The target is a DUF1934 domain-containing protein from Paenibacillus.

Target sequence: MTDTHSTAGRERVRISLSSANGSEPATRQQLAGELYRKGSSTYLRYEELPDAGMGRTVTTMRIDPSGLRIIRQGDVQFEQTFRAGTRHLGYIQTPQGRLEIETVTHSFAFREGSGSLLPLHVQWSYDLSVMGEEAGCFRIELTAARELTP

Starting binder sequence: MPRYPMLFEFLSKVYGVSEKHFTIFADIFKGMSEKSFARFFDRLGGGRFTEEEREEAYRDLMKHRRDRQ

Predicted structure:
Amino acid sequence: MTDTHSTAGRERVRISLSSANGSEPATRQQLAGELYRKGSSTYLRYEELPDAGMGRTVTTMRIDPSGLRIIRQGDVQFEQTFRAGTRHLGYIQTPQGRLEIETVTHSFAFREGSGSLLPLHVQWSYDLSVMGEEAGCFRIELTAARELTP
Amino acid sequence: MPRYPMLFEFLSKVYGVSEKHFTIFADIFKGMSEKSFARFFDRLGGGRFTEEEREEAYRDLMKHRRDRQ
Repeated sequence: MTDTHSTAGRERVRISLSSANGSEPATRQQLAGELYRKGSSTYLRYEELPDAGMGRTVTTMRIDPSGLRIIRQGDVQFEQTFRAGTRHLGYIQTPQGRLEIETVTHSFAFREGSGSLLPLHVQWSYDLSVMGEEAGCFRIELTAARELTP
Repeated sequence: MPRYPMLFEFLSKVYGVSEKHFTIFADIFKGMSEKSFARFFDRLGGGRFTEEEREEAYRDLMKHRRDRQ
């Protein structure tokens, strides 16, 4: 590991992630991760929990006032981009080919703590298509707060 | 026995999805309408599945969607 920024400016955070599809009740996760700044963007990085079904996968979110990009690496590999009012193409690599996905983002809201990055609040909504078929309308809410160190 | 056996069989045969990755892939499809799922399933299944198997796979998907609340 040669990334000289891996420890500088990183802050441990507790992440609360809520995801709702259509009229269904939201699903919720609590995660431990890291938050840091790089350039003009805020980054959240965390390892996916075993019950998420992703094996050993690290998720990185790059967040700025206009949108966000989600990159998953490890046992699951894919990438998604969300910017309000825009369409983005993506895919998930599988052993038998790529599963093509498309997102159309309807709304995005990003709010940081006064004078600091924390607490961080991000909300977005989008339509999902998979291999050209409609696959739902999602609303996502993410909060990140400072994890108290003993 | 998988909790969603026909949906898993479809994802495994068509995309090589293992049991440990099933949930993330099933979550991708859980918002599909029956009509959208039927078109997707038939197109990607390439004639390998019966109509009854497609219907069972959709029921598995709906069960997964309820269970993931």

All structures and effects described here come from computation, and none has been measured in an experiment.

Trial 1 makes two swaps in the starting binder, R43→F and R65→Y. R43, in helix 3, forms a salt bridge with target E133 and a hydrogen bond to the backbone of target M131. R65, in helix 4, lies against target E24 and pairs with its charge. Together the swaps are expected to reduce affinity greatly. The variant cannot be placed reliably on the target, so its contacts are unknown. Removing two positive partners of target glutamates is a plausible cause, though the loss cannot be divided between them. The starting design remains the incumbent, the best so far and the basis for the next trial.

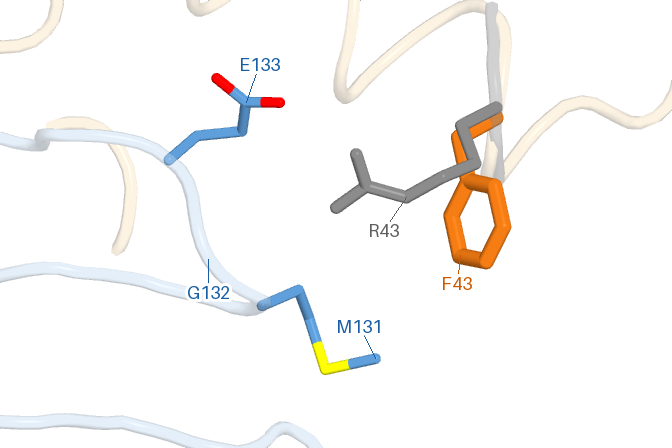
R43→F, with the variant laid onto the earlier design's pose, showing the old side chain in gray, the new one in orange and target M131, G132 and E133 in blue. These views use one predicted model apiece and draw its polar contacts as dashes; the text follows the consensus of the predictions, so the two can differ.

Trial 2 is I28→V in helix 2, where the isoleucine rests against target I92, L99 and V130. Predicted affinity is about the same, and the incumbent stays. Valine, one carbon smaller, keeps only V130, while binder Y15 gains a backbone hydrogen bond with target Q96 and binder T23 meets target G53. These gains may offset the lost packing.

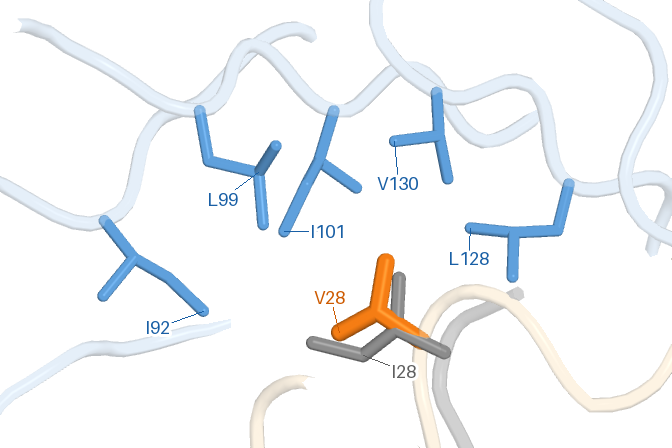
I28→V with target I92, L99, I101, L128 and V130.

Trial 3 tests S36→F in helix 3. The serine only grazes target E133 and E134. A large drop in affinity is expected, and the swap is discarded. No dependable binding arrangement emerges. One inference is that a bulky, nonpolar ring fits poorly into a small space beside two acidic side chains.

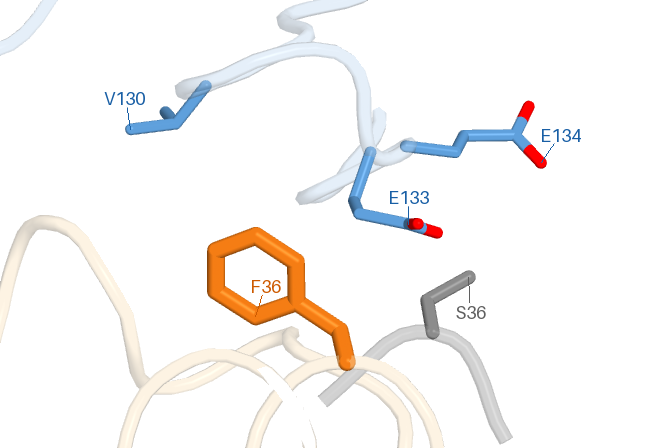
S36→F with target V130, E133 and E134.

Trial 4 combines I24→F in helix 2 with G31→N in the following loop. The isoleucine touches target M54, and the glycine shares a backbone hydrogen bond with target A135. The pair is expected to enhance affinity greatly, and this variant becomes the incumbent. F24 reaches across target G53, M54, V76 and I92, while N31 trades the backbone bond for packing and a hydrogen bond with target N21. Binder Y15 gains a backbone bond with target Q96, although binder I28 and R65 lose their packing against target I92 and E24, respectively. The ring probably covers a hydrophobic patch more fully and the amide finds a polar partner, but neither swap is tested alone.

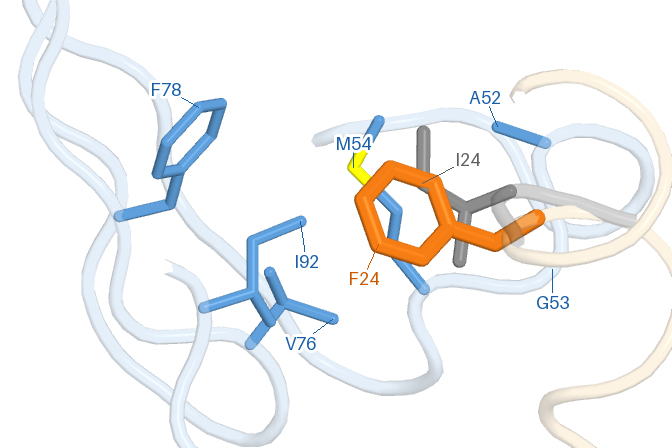
I24→F with target A52, G53, M54, V76, F78 and I92.

Trial 5 makes the single swap R65→K in helix 4, where the arginine forms a salt bridge with target E24. This is expected to enhance affinity, so K65 joins F24 and N31 in the incumbent. Lysine makes the same bridge, and the contacts do not explain the gain. Its smaller charged tip may simply fit more easily.

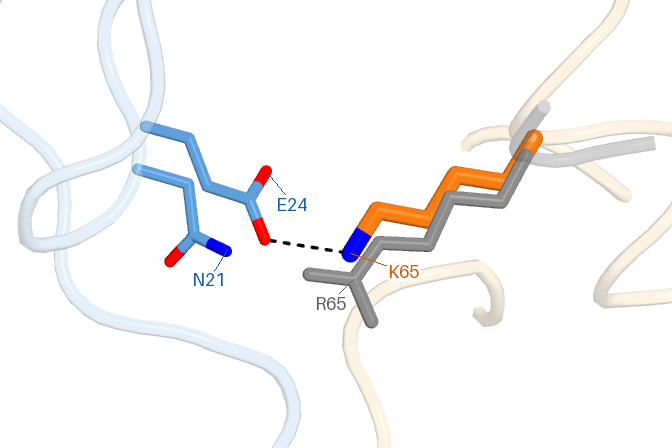
R65→K with target N21 and E24.

Trial 6 pairs F29→Y in helix 2 with K65→H. The phenylalanine sits against target L99 and V130, and the lysine pairs with target E24. Predicted affinity falls sharply, and neither swap is kept. Y29 retains only V130, and H65 touches and hydrogen-bonds to target E24 without a salt bridge. Binder I28 loses target L99, while binder H21 and L44 pick up target D75 and M131, respectively. The cost could come from a hydroxyl near nonpolar side chains, from a mostly neutral histidine replacing a charge, or from both.

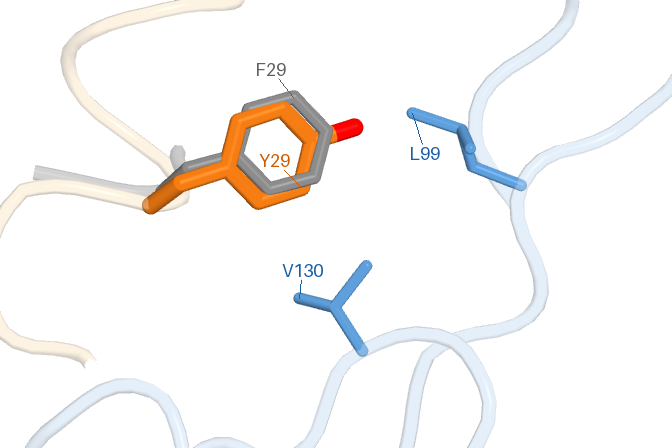
F29→Y with target L99 and V130.

Trial 7 brings H21→Y in helix 2 and N31→A in the loop. Binder H21 leans on target M54, while binder N31 touches and hydrogen-bonds to target N21. The combination is expected to reduce affinity greatly and is set aside. The tyrosine lies against target P95 and Q96 instead, and the alanine touches target N21 and F138 with no hydrogen bond. Binder F40 gains target E133, but binder Y15 loses its backbone bonds to target T94 and Q96 and its packing against T94. The new tyrosine may be displacing Y15, though the missing amide could matter as well.

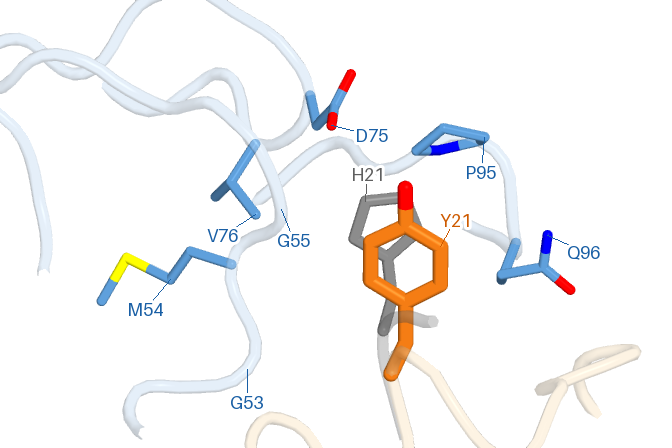
H21→Y with target G53, M54, G55, D75, V76, P95 and Q96.

Trial 8 changes the binder's C-terminal residue, Q69→A, which makes only glancing contact with target E24. No appreciable change in affinity is expected, and the incumbent holds. The alanine has no lasting contact with the target, and binder H21 slips off target M54. The terminal side chain appears to contribute little.

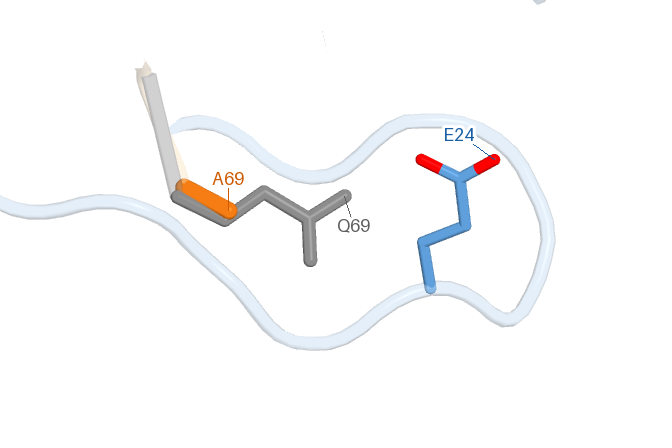
Q69→A with target E24.

Trial 9 places R39→P in helix 3, where the arginine lies along target E133 and forms a salt bridge with it. The swap is expected to reduce affinity and is not retained. Proline still touches E133 but cannot pair with its charge, and binder L44 gains contact with target M131. Proline also lacks the backbone NH used in helical hydrogen bonding, so a disturbed helix may matter more than the missing bridge.

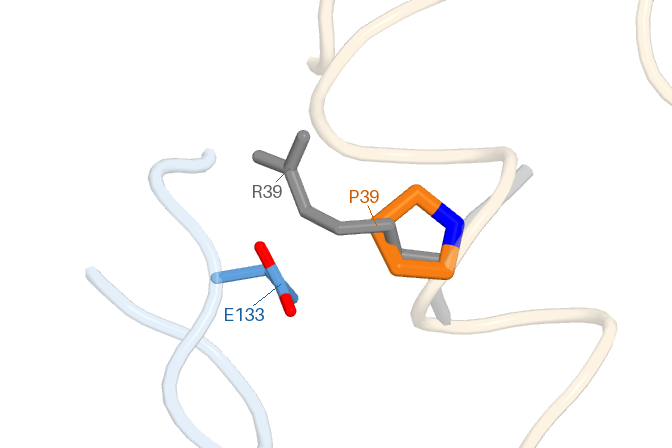
R39→P with target E133.

Trial 10 is Y15→D in helix 1. The tyrosine packs against target T94 and L99 and makes backbone hydrogen bonds with target T94 and Q96. Much weaker binding is predicted, so Y15 stays. Aspartate merely skims target T94, P95, Q96 and L99. Binder I28 also loses target L99, and binder R43 loses its salt bridge with target E133. A short, charged side chain probably cannot cover the surface that the ring did, and the disturbance seems to spread to other helices.

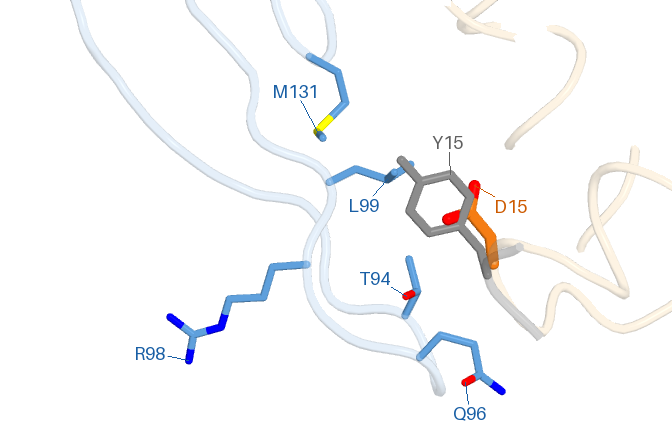
Y15→D with target T94, Q96, R98, L99 and M131.

Trial 11 tests A26→L, at a helix 2 position with no persistent target contact. It is expected to reduce affinity greatly, and the incumbent is unchanged. Leucine makes no persistent contact either, yet binder I28 and F29 lose target L99 and V130, respectively. New contacts form between binder Y15 and target G97, binder H21 and target G53, and binder L44 and target M131. The effect is presumably indirect, with the larger side chain altering how the binder's helices fit together.

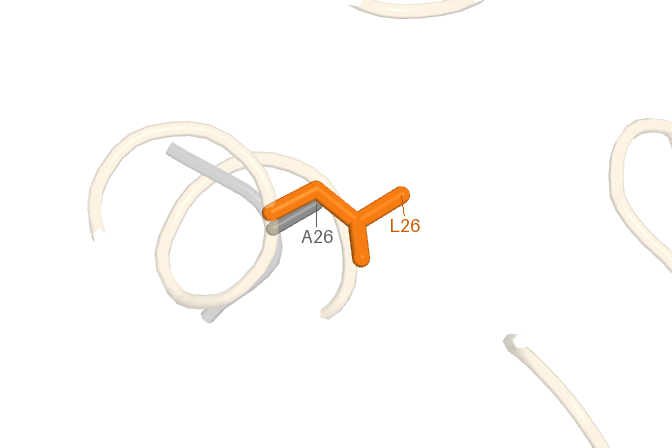
A26→L, with no target residue near enough to be drawn.

Trial 12 joins F29→L in helix 2 with L44→Q in helix 3. F29 contacts target L99 and V130, whereas L44 hardly reaches target M131. These swaps are expected to enhance affinity, and both enter the incumbent. L29 only brushes V130, while Q44 settles against M131. Binder F40 gains target E133, and binder R43 loses its hydrogen bond to the backbone of target M131. A smaller residue at 29 may let helix 3 seat differently, or glutamine may suit a partly exposed edge, but their separate effects are unknown.

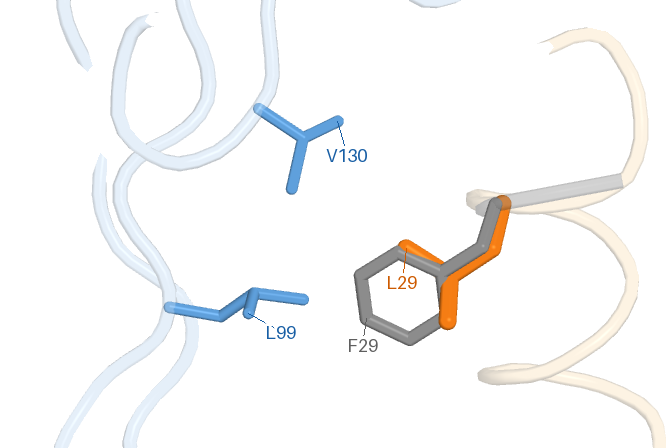
F29→L with target L99 and V130.

Trial 13 makes Y15→F and T23→P. Y15 has its packing with target T94 and L99 and its backbone bonds with T94 and Q96, while T23, in helix 2, lightly touches target D51, A52 and G53. Affinity is expected to stay much as it is, and neither swap is carried forward. F15 keeps all of the tyrosine's contacts and adds target R98, and P23 rests on target G53. Set beside Y15→D, this suggests that the ring matters more than the hydroxyl. Proline may be tolerated because it sits early in its helix.

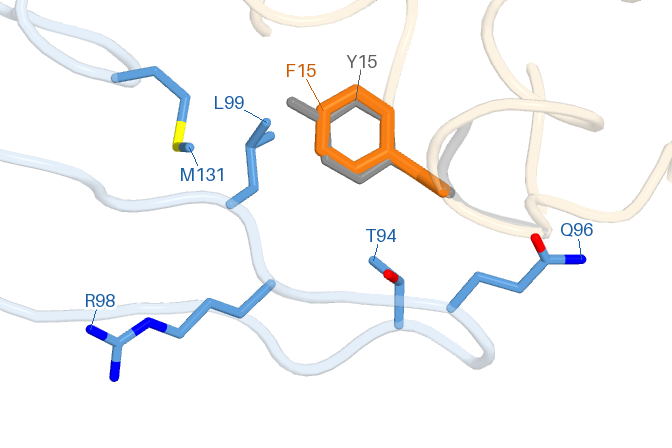
Y15→F with target T94, Q96, R98, L99 and M131.

Trial 14 combines F24→V in helix 2 with F40→R in helix 3. F24 spans target G53, M54, V76 and I92, and F40 contacts target L99, M131 and E133. A steep loss of affinity is predicted, so both phenylalanines remain. The variant's placement is too uncertain to assign contacts. Valine probably leaves part of one hydrophobic patch uncovered while arginine brings a charge to another, even with E133 nearby. Either swap could account for most of the loss.

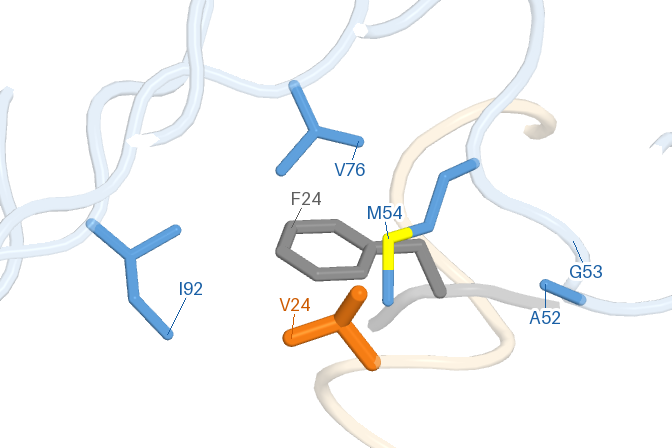
F24→V with target A52, G53, M54, V76 and I92.

Trial 15 is K13→L in helix 1, where the lysine has only marginal contact with target Q96. The swap leaves expected affinity essentially unchanged and is not adopted. Leucine is just as peripheral, so its nonpolar surface probably finds little to cover.

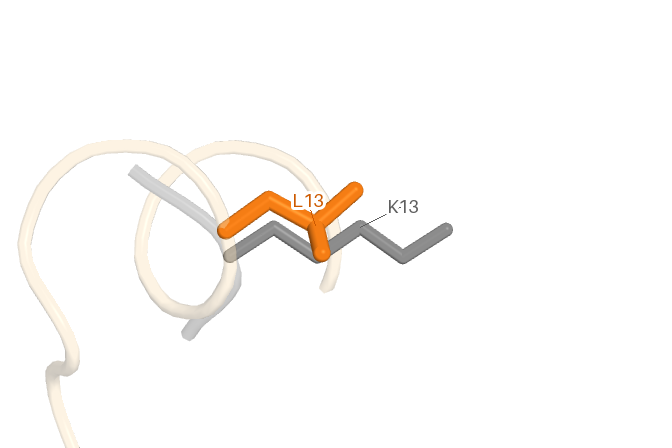
K13→L, with no target residue close enough to appear.

Trial 16 pairs V14→T in helix 1 with R39→K in helix 3. V14 grazes target Q96, and R39 packs against target E133 and forms a salt bridge with it. Predicted affinity holds about level, and the incumbent stands. T14 still only grazes Q96, K39 keeps the packing but loses the bridge, and binder M32 loses target V130. Unless the threonine compensates, this bridge seems dispensable, which supports a backbone explanation for R39→P.

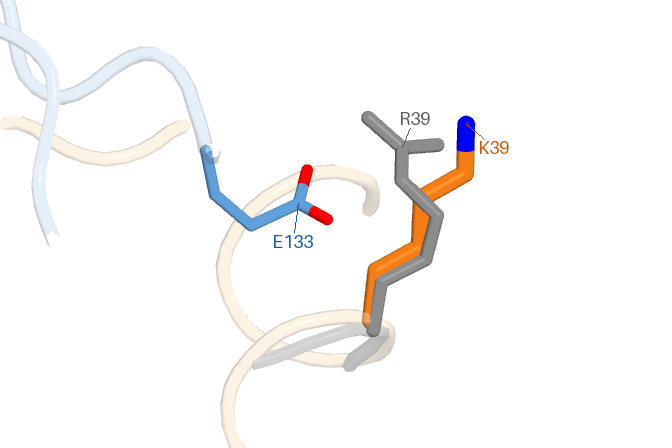
R39→K with target E133.

Trial 17 tests K13→H, returning to the lysine at the fringe of target Q96. Little or no change in affinity is expected, and K13 stays. Histidine scarcely reaches Q96 either. With lysine, leucine and histidine faring alike, this position probably has little role in the interface.

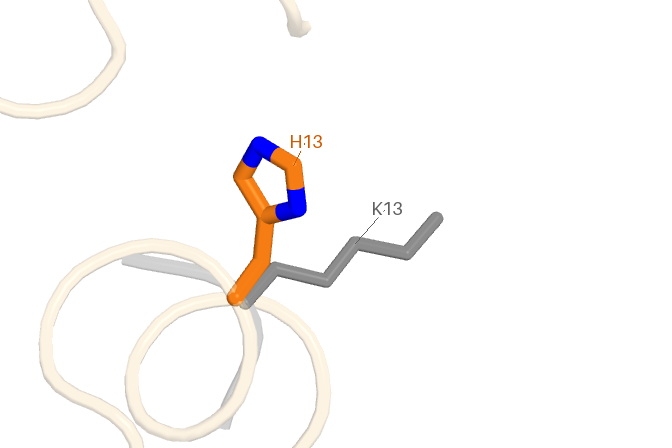
K13→H, with no target residue within drawing range.

The best design overall is the incumbent from trial 12, carrying I24→F, F29→L, G31→N, L44→Q and R65→K. Together these swaps are expected to enhance affinity greatly over the start, and the interface is predicted with confidence.

Final binder sequence: MPRYPMLFEFLSKVYGVSEKHFTFFADILKNMSEKSFARFFDRQGGGRFTEEEREEAYRDLMKHKRDRQ

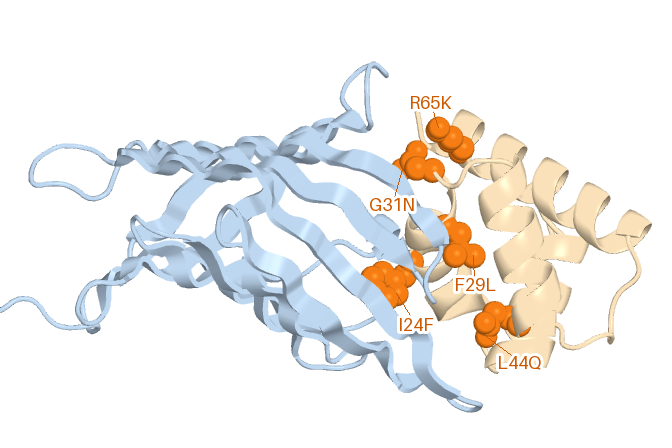
The whole final complex, with the target in pale blue, the binder in pale orange and the side chains that differ from the start as orange spheres.

Against this target, the predictions favor a hydrophobic center built largely from aromatic rings. Binder F24 covers target G53, M54, V76 and I92, binder F25 meets target I92, T94 and L99, and binder F40 lies on target L99, M131 and E133. Binder position 15 favors a ring, tyrosine or phenylalanine, beside target T94 and L99, with backbone hydrogen bonds to T94 and Q96. Binder I28 and M32 extend the nonpolar surface over target V130, and valine is tolerated at 28. Leucine at 29 and glutamine at 44 are favored as a pair.

Around that center, the predictions favor matched polar groups. These include asparagine at binder position 31 for target N21, introduced together with F24, and a positive charge at 65 for target E24, with lysine preferred to arginine. Binder K20 pairs with target D75, and binder R39 and R43 with target E133, although lysine appears acceptable at 39. Binder H21 and R68 hydrogen-bond to the target backbone at G53 and D51, respectively. Binder positions 13, 14, 23 and 69 tolerate the swaps tried.

The predictions argue against aspartate at binder position 15, proline at 39, and bulky side chains at 26 or 36, even though the small residues at those two sites have little contact with the target. On the less direct evidence of paired swaps, they also disfavor replacing the rings at 24 and 40, removing the charges at 43 and 65, combining tyrosine at 29 with histidine at 65, and combining tyrosine at 21 with alanine at 31.